# Side-chain edits in a minibinder against an Mrr domain-containing protein

The target is a type IV restriction endonuclease Mrr domain-containing protein from Gammaproteobacteria, and the sequence used may be a single domain of it.

Target sequence: MVPTERALDLVMQVLSRRTFDYSDEKRCQVEIAEHFESLSLNVEREHNFGTGIGVCDFFFPQSGIVVETKAYKSWSKKQVYRQCERYCKQPSVTGLILATGKAQGLPAFIHGKPVRVYQLGRSALQ

The binder is a helical miniprotein of 64 residues.

Starting binder sequence: NNYLIIKEINGLPKDEGAKKRFAKLSKEEQIEMLEIKLNFQKITPEQMKEISAKIDELKKELKQ

This is the structural model for those sequences.
């Protein structure tokens, strides 16, 4: 198993291999899910961390990596950060990727867990 | 498509077609594909050992 930061970079590379329609958040989630499935990846959709924490869009149970999508819609940067923070607090989470259609920064670490921002619409590799 | 190799099998390629497609990748690409399989696909402990050994071999070859 690779270090968590390398595992995050691998998921970033996976995401970069296809474009996703991020005009609608549900459509974006479906397209990302189709892409992960086409690569036979072991990922859980809508993983429930329990009451008071939330349901993340994608969770890789082997690595503990979360992928949370925010399509091109008006979301408060503070709300997005708080959601990412709640997930990074969980013992089962080792790292997080925010896949977003709008400009948003995250610190490199949240609760000691490495994080990345994947910009939807920047890269398409075939 | 380099990423098609990720989905073809769990573990290392076994059939001759898959082996040929894998061999055409650079060593860096081979390592990337194998690391994706190791960390994100459901594989057996035997397959994990096989893939890990191949990754180590490829990394040593890159350092030469």
């Amino acid at each position: 198993m690779v270090p968590t930061e390398r595992a995050l970079d691998l998921v970033m590379q996976v995401l970069s291999r296809r474009t996703f329609d991020y005009s609608d958040e549900k459509r974006c989630q479906v397209e990302i899910a189709e892409h992960f499935e086409s690569l036979s990846l072991n990922v859980e959709r809508e993983h429930n961390f329990g009451t008071g924490i939330g349901v993340c869009d994608f969770f890789f149970p082997q690595s503990g990596i979360v992928v949370e999508t925010k399509a091109y819609k008006s979301w408060s940067k503070k709300q997005v950060y708080r959601q990412c923070e709640r997930y990074c607090k969980q013992p089962s989470v080792t790292g997080l990727i925010l896949a977003t259609g709008k400009a948003q920064g995250l610190p490199a670490f949240i609760h000691g867990k490495p994080v990345r921002v994947y910009q939807l619409g920047r890269s398409a590799l075939q | 498509n380099n990423y098609l190799i990720i989905k073809e099998i769990n573990g290392l390629p076994k059939d001759e077609g898959a082996k040929k497609r894998f061999a055409k990748l650079s060593k860096e690409e081979q390592i990337e594909m194998l690391e994706i399989k190791l960390n994100f696909q459901k594989i057996t402990p035997e397959q994990m050992k096989e893939i890990s050994a191949k990754i180590d071999e490829l990394k040593k070859e890159l350092k030469q």

The site on the target centers on an N-terminal helix carrying R6, A7, L10, V11, Q13, V14 and R17. Around it lie M1 and V2 at the chain's start, helical S38 and L39, loop residues S40, L41, N42, Q62 and S63, and strand residues F60 and I65. The binder meets this surface with helix 1, helix 3 and the loop that follows helix 3.

All structures and outcomes described here are computed predictions, and none is a laboratory measurement. Each mutant is made from the best design so far, called the current lead, and compared with it. The first lead is the starting binder.

Mutant 1. In the E35W/Q41E variant, the predicted interaction with the target is greatly weakened. Binder E35, in helix 3, forms a salt bridge with target R6 and rests against target V2 and L10. Tryptophan lies against target P3, R6 and A7 but has no charge to pair with the arginine. In the binder's loop, Q41E keeps a main-chain hydrogen bond to target Q62 and loses the bond to the backbone of target L39. Either polar loss could be responsible, since the edits come together.

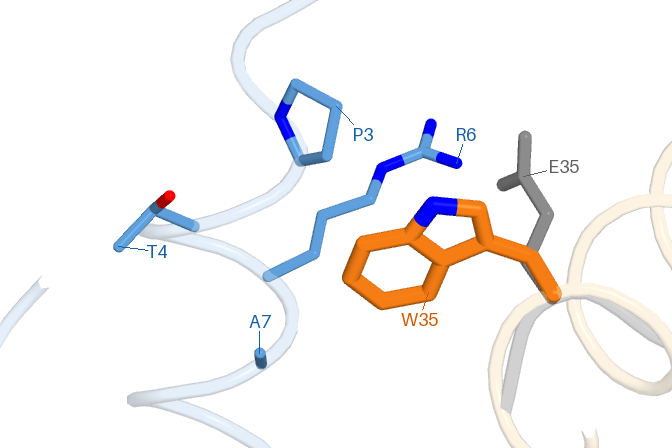
E35W near target P3, R6 and A7, with the old binder overlaid on the new pose, the old side chain in gray, the new one in orange and target residues in blue. Here and below, any dashes link polar atoms that lie close in one sampled model; the discussion ignores those that don't recur across predictions.

Mutant 2. Predicted affinity after I6A/F40Y stands far below that of the current lead. Binder I6, in helix 1, leans on target L39, and alanine makes no lasting contact there. Binder F40, in helix 3, sits among target A7, L10, V11, F60 and I65. Tyrosine adds hydrogen bonds to target S63 and the backbone of target A7, but no longer packs against I65. A hydroxyl may be a poor fit for this largely nonpolar pocket, although the shortened side chain at position 6 could also contribute.

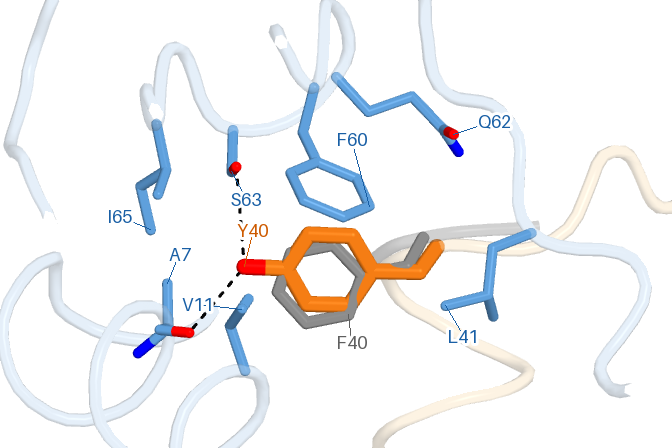
F40Y among target A7, V11, F60, S63 and I65.

Mutant 3. With Y3K, predicted binding remains about the same as in the current lead. Binder Y3, in helix 1, covers target V14, R17 and L39, whereas lysine finds no stable partner. Binder I6 and K7 also leave target L39, while K7 gains a salt bridge with target E37 and contact with target S40. These gains may offset the loss of the ring. The edit is not carried forward.

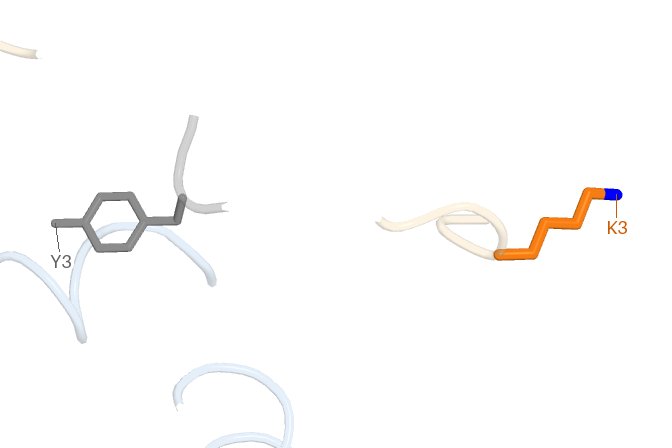
Y3K, with the old binder overlaid on the new pose and no target residue near enough to draw.

Mutant 4. The modeled change is N39D/Q47E, and it appears to impair binding severely. Binder N39, in helix 3, lies against target M1 and V2 and hydrogen bonds to the V2 backbone. Aspartate retains that bond and the M1 contact but loses the packing against V2. The binder shifts, bringing its N2 onto the target's N-terminal helix and breaking the salt bridge from binder E35 to target R6. Binder position 47, in helix 4, has no persistent target contact in either form. N39D is therefore the likelier cause, though this mutant does not isolate it.

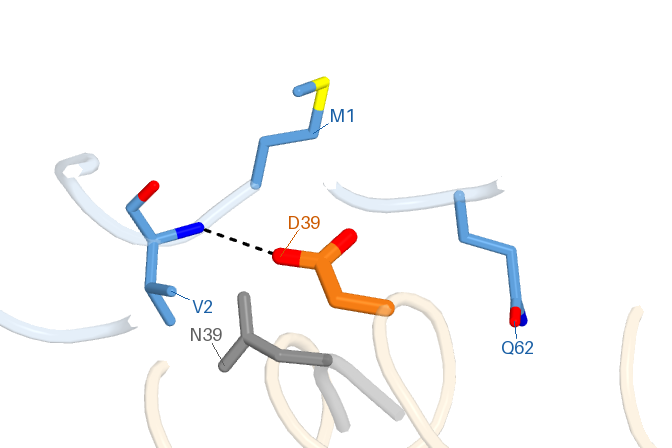
N39D beside target M1, V2 and Q62.

Mutant 5. In the K7L variant, the interaction with the target is predicted to weaken. Binder K7, in helix 1, lies along target S38 and L39, while leucine settles against target L41 in an altered pose. Binder Y3 moves from target V14, R17 and L39 toward target R6 and L10. The nonpolar side chain may draw helix 1 into a less favorable position.

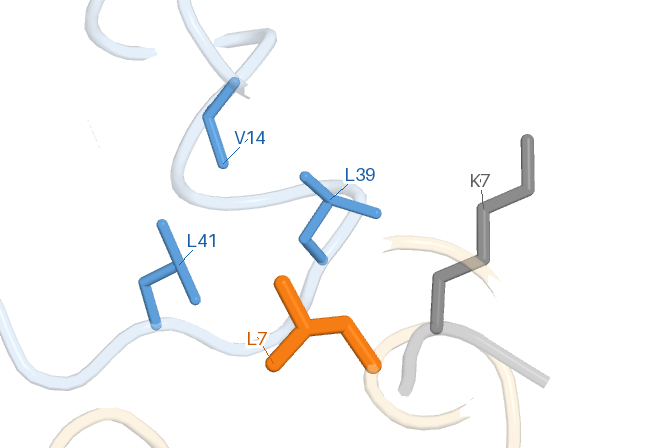
K7L near target V14, L39 and L41, with the old binder overlaid on the new pose.

Mutant 6. Computed affinity after Q41I falls far below that of the current lead. Binder Q41, in the loop, links its side chain to the backbone of target L39 and its main chain to target Q62. Isoleucine has no side-chain hydrogen-bonding group, and its branching near the backbone may also constrain the loop. The mutant yields no reliable pose, so these explanations rest on the lead's structure alone.

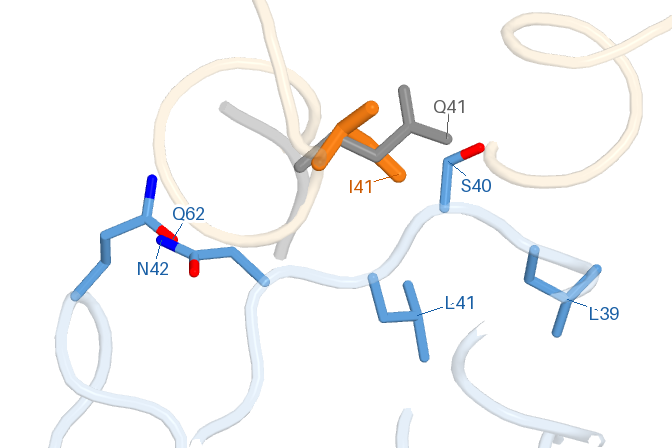
Q41I with target L39, S40, L41, N42 and Q62.

Mutant 7. With E32D/L38A, predicted binding improves on the current lead. Binder E32, in helix 3, only grazes target R6, L10 and Q13. The shorter aspartate forms a salt bridge with R6 and both hydrogen bonds to and packs against Q13. Binder position 38, in the same helix, is marginal to target M1 and Q62 as either leucine or alanine. Elsewhere, binder Q41 gains contact with target L41, and binder E35 loses contact with target L10. A better-placed carboxylate is a plausible source of the gain, but L38A cannot be excluded. Both edits are carried forward in the new lead.

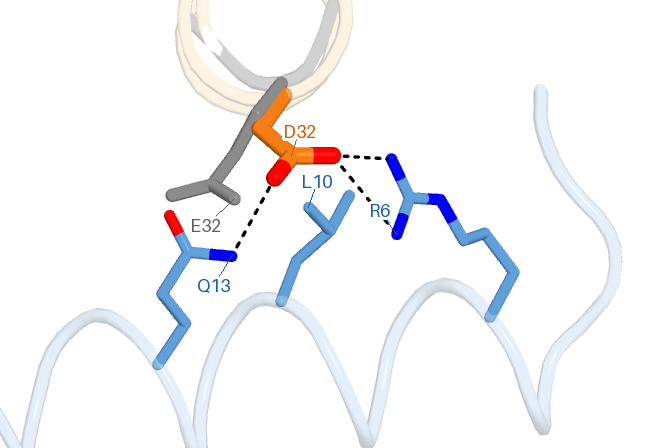
E32D beside target R6, L10 and Q13.

Mutant 8. Modeling D32N/E35R indicates a large loss of binding. In the lead, binder D32 and E35 each pair with target R6. The edits neutralize the first carboxylate and replace the second with a positive charge, which would be expected to repel the arginine. No dependable pose is obtained, and the share of each edit is unknown.

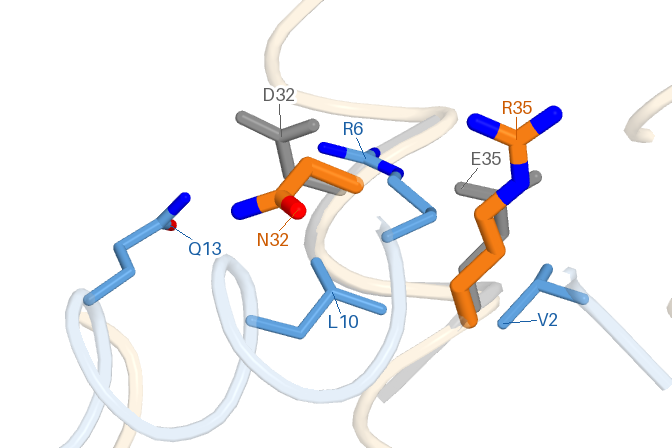
D32N/E35R near target V2, R6, L10 and Q13, with the variant overlaid on the earlier design's pose.

Mutant 9. In the E35M variant, the computed interaction with the target is much weaker. Methionine preserves the packing of binder E35 against target V2 but cannot form its salt bridge with target R6. Binder Q41 also loses contact with target L41. This single edit suggests that position 35 needs its charge even with binder D32 present, consistent with the tryptophan and arginine mutants.

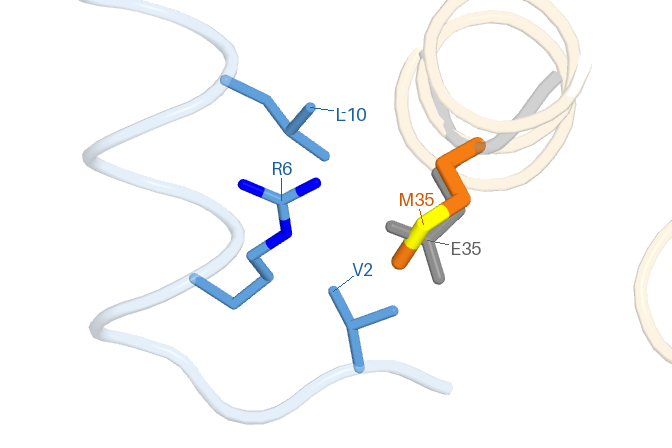
E35M beside target V2, R6 and L10.

Mutant 10. Predicted affinity after Q41E alone stands well below that of the current lead, a large drop. Glutamate stays against target S40 but loses the contact with target L41 and the hydrogen bonds to target Q62 and the backbone of target L39. Glutamine and glutamate are similar in shape, yet only the amide can donate a hydrogen bond to a backbone carbonyl. The absence of that donor would account for the results with both glutamate and isoleucine.

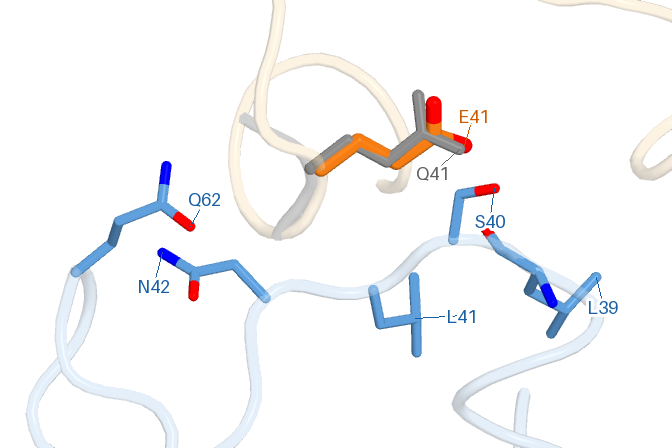
Q41E beside target L39, S40, L41, N42 and Q62.

Mutant 11. With N39D alone, predicted binding deteriorates sharply. As in mutant 4, aspartate keeps the contact with target M1 and the bond to the backbone of target V2, but stops packing against V2. The pose again shifts: binder N2 and I6 move onto target L10, binder D32 leaves target Q13, and binder E35 leaves target V2. The edit is thus sufficient for a large loss without Q47E. A charge may be costly in this partly nonpolar spot, but the local contacts do not fully explain the shift.

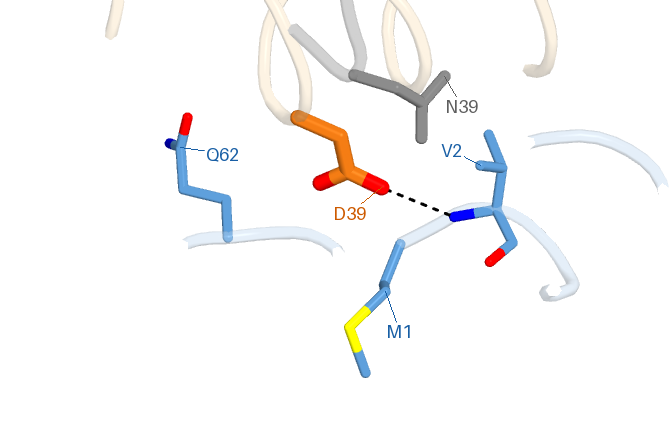
N39D beside target M1, V2 and Q62.

Mutant 12. The modeled change is K7E/D32E, and it appears to impair binding strongly. Binder position 7 only skims the region of target S38 before and after its charge is reversed. At binder position 32, the longer glutamate still touches target Q13, but gives up the Q13 hydrogen bond and the salt bridge with target R6, pairing with target R17 instead. This fits a preference for aspartate. However, K7E also brings a negative charge into the neighborhood of target E37, so the loss cannot be assigned to either edit.

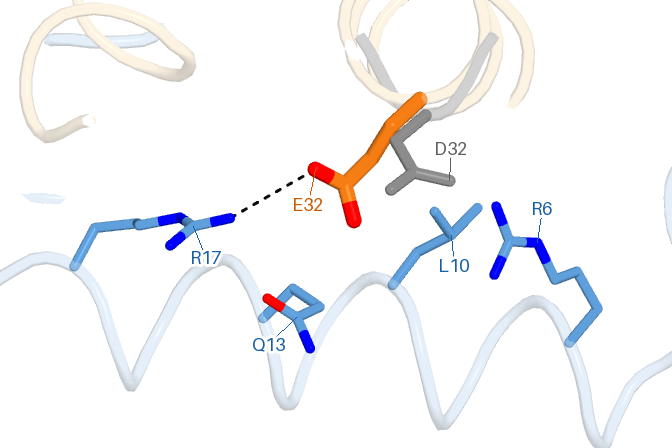
D32E among target R6, L10, Q13 and R17.

Mutant 13. In the L4W variant, the predicted interaction with the target is strengthened. Binder L4, in helix 1, just brushes target L39, and tryptophan makes no consistent contact with the target. The contacts do not explain the gain. An indirect effect on the placement of helix 1 is possible but unproven. L4W is carried forward, and this mutant becomes the current lead.

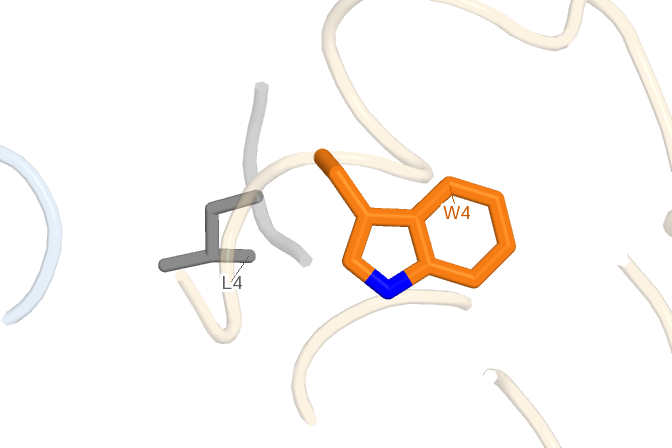
L4W, with the old binder overlaid on the new pose and no target residue near enough to draw.

Mutant 14. Computed affinity after F40I is far lower than that of the current lead. Isoleucine keeps the main-chain hydrogen bond to target N42 and the packing against target A7, L10 and F60. It picks up target L41 but no longer reaches target V11 or I65. The binder shifts, losing the salt bridge from its E35 to target R6 and the hydrogen bonds from its D32 and N39 to target Q13 and V2, respectively. Nonpolar character alone seems insufficient. Since the tyrosine mutant also loses I65, the pocket appears to suit the size and shape of phenylalanine.

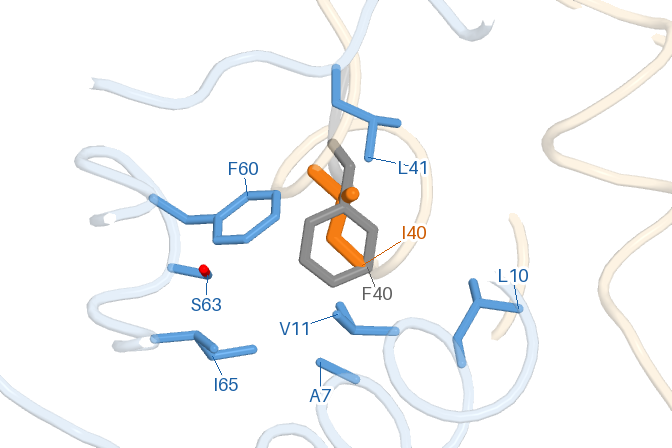
F40I among target A7, L10, V11, L41, F60 and I65.

Mutant 15. With I6V, predicted binding declines relative to the current lead. Valine is one carbon shorter than isoleucine and, like alanine in mutant 2, fails to hold the contact with target L39. Binder Y3 and K7 also leave L39, while binder K7 pairs with target E37 and binder E8 forms a main-chain hydrogen bond with target S38. Isoleucine's reach probably helps seat helix 1. A similar rearrangement is tolerated with Y3K, however, so the contacts are an incomplete explanation.

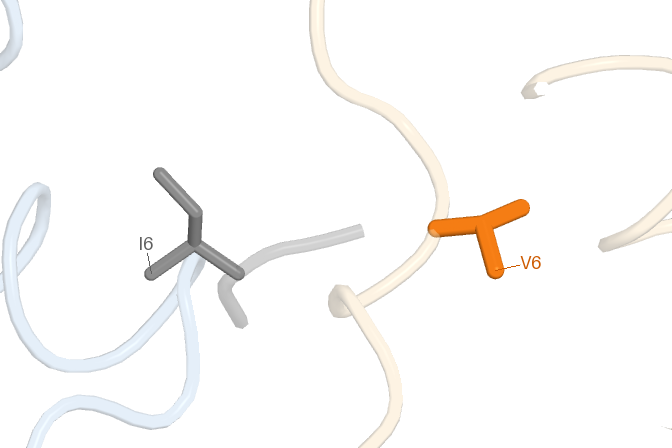
I6V, with the old binder overlaid on the new pose and no target residue near enough to draw.

Mutant 16. Modeling K42A indicates weaker binding to the target. Binder K42, in the loop, rests against target N42, and alanine keeps this contact. The only contact lost is between binder Y3 and target R17, away from the edit. The contacts offer no clear reason for the decline, though lysine's length or charge may contribute.

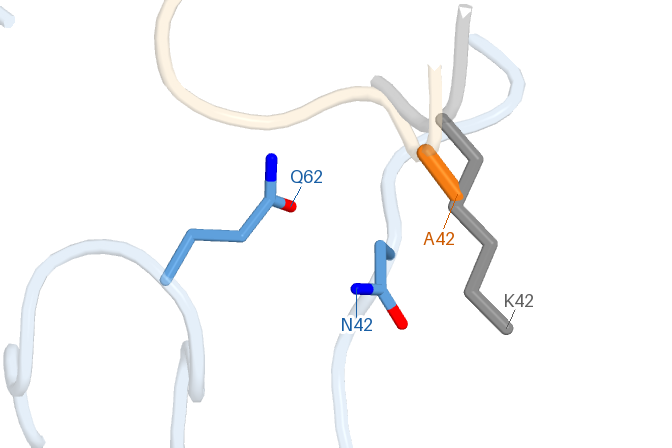
K42A beside target N42 and Q62.

The best design overall is mutant 13, which carries L4W/E32D/L38A. It is predicted to bind better than the starting binder, and its interface is modeled with confidence.

Final binder sequence: NNYWIIKEINGLPKDEGAKKRFAKLSKEEQIDMLEIKANFQKITPEQMKEISAKIDELKKELKQ

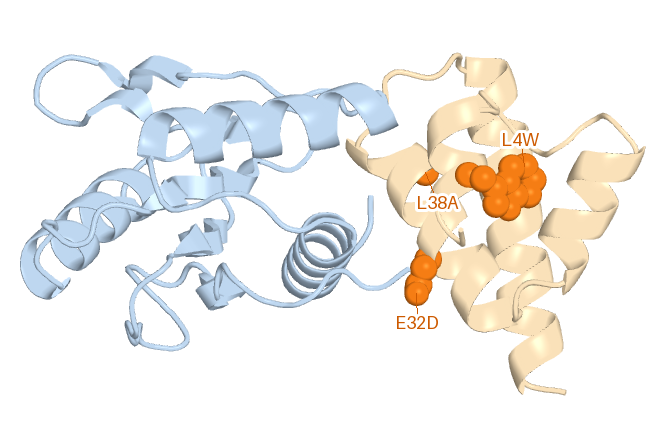
The final complex, with the target in pale blue, the binder in pale orange and the side chains that differ from the start as orange spheres.

For this target, the predictions favor a nonpolar anchor surrounded by precisely placed polar groups. Binder position 40 is best served by phenylalanine, which fills the pocket formed by target A7, L10, V11, F60 and I65. Binder I36 covers target L10 and V14 nearby, though it is never varied. Target R6 favors acidic partners: glutamate at binder position 35 and probably aspartate at position 32, which also reaches target Q13. Neutral amides are preferred where the binder meets exposed target backbone, with N39 at target V2 and Q41 at target L39.

At the periphery, the predictions favor isoleucine at binder position 6 against target L39, and lysine at positions 7 and 42. Position 3 accepts lysine as well as tyrosine. Tryptophan at position 4 helps for reasons the contacts do not reveal, and alanine at position 38 is supported only together with E32D. The changes the predictions most clearly disfavor are removing the charge at position 35, making position 39 or 41 acidic, placing isoleucine at position 41, and replacing the ring at position 40 with a smaller branched side chain.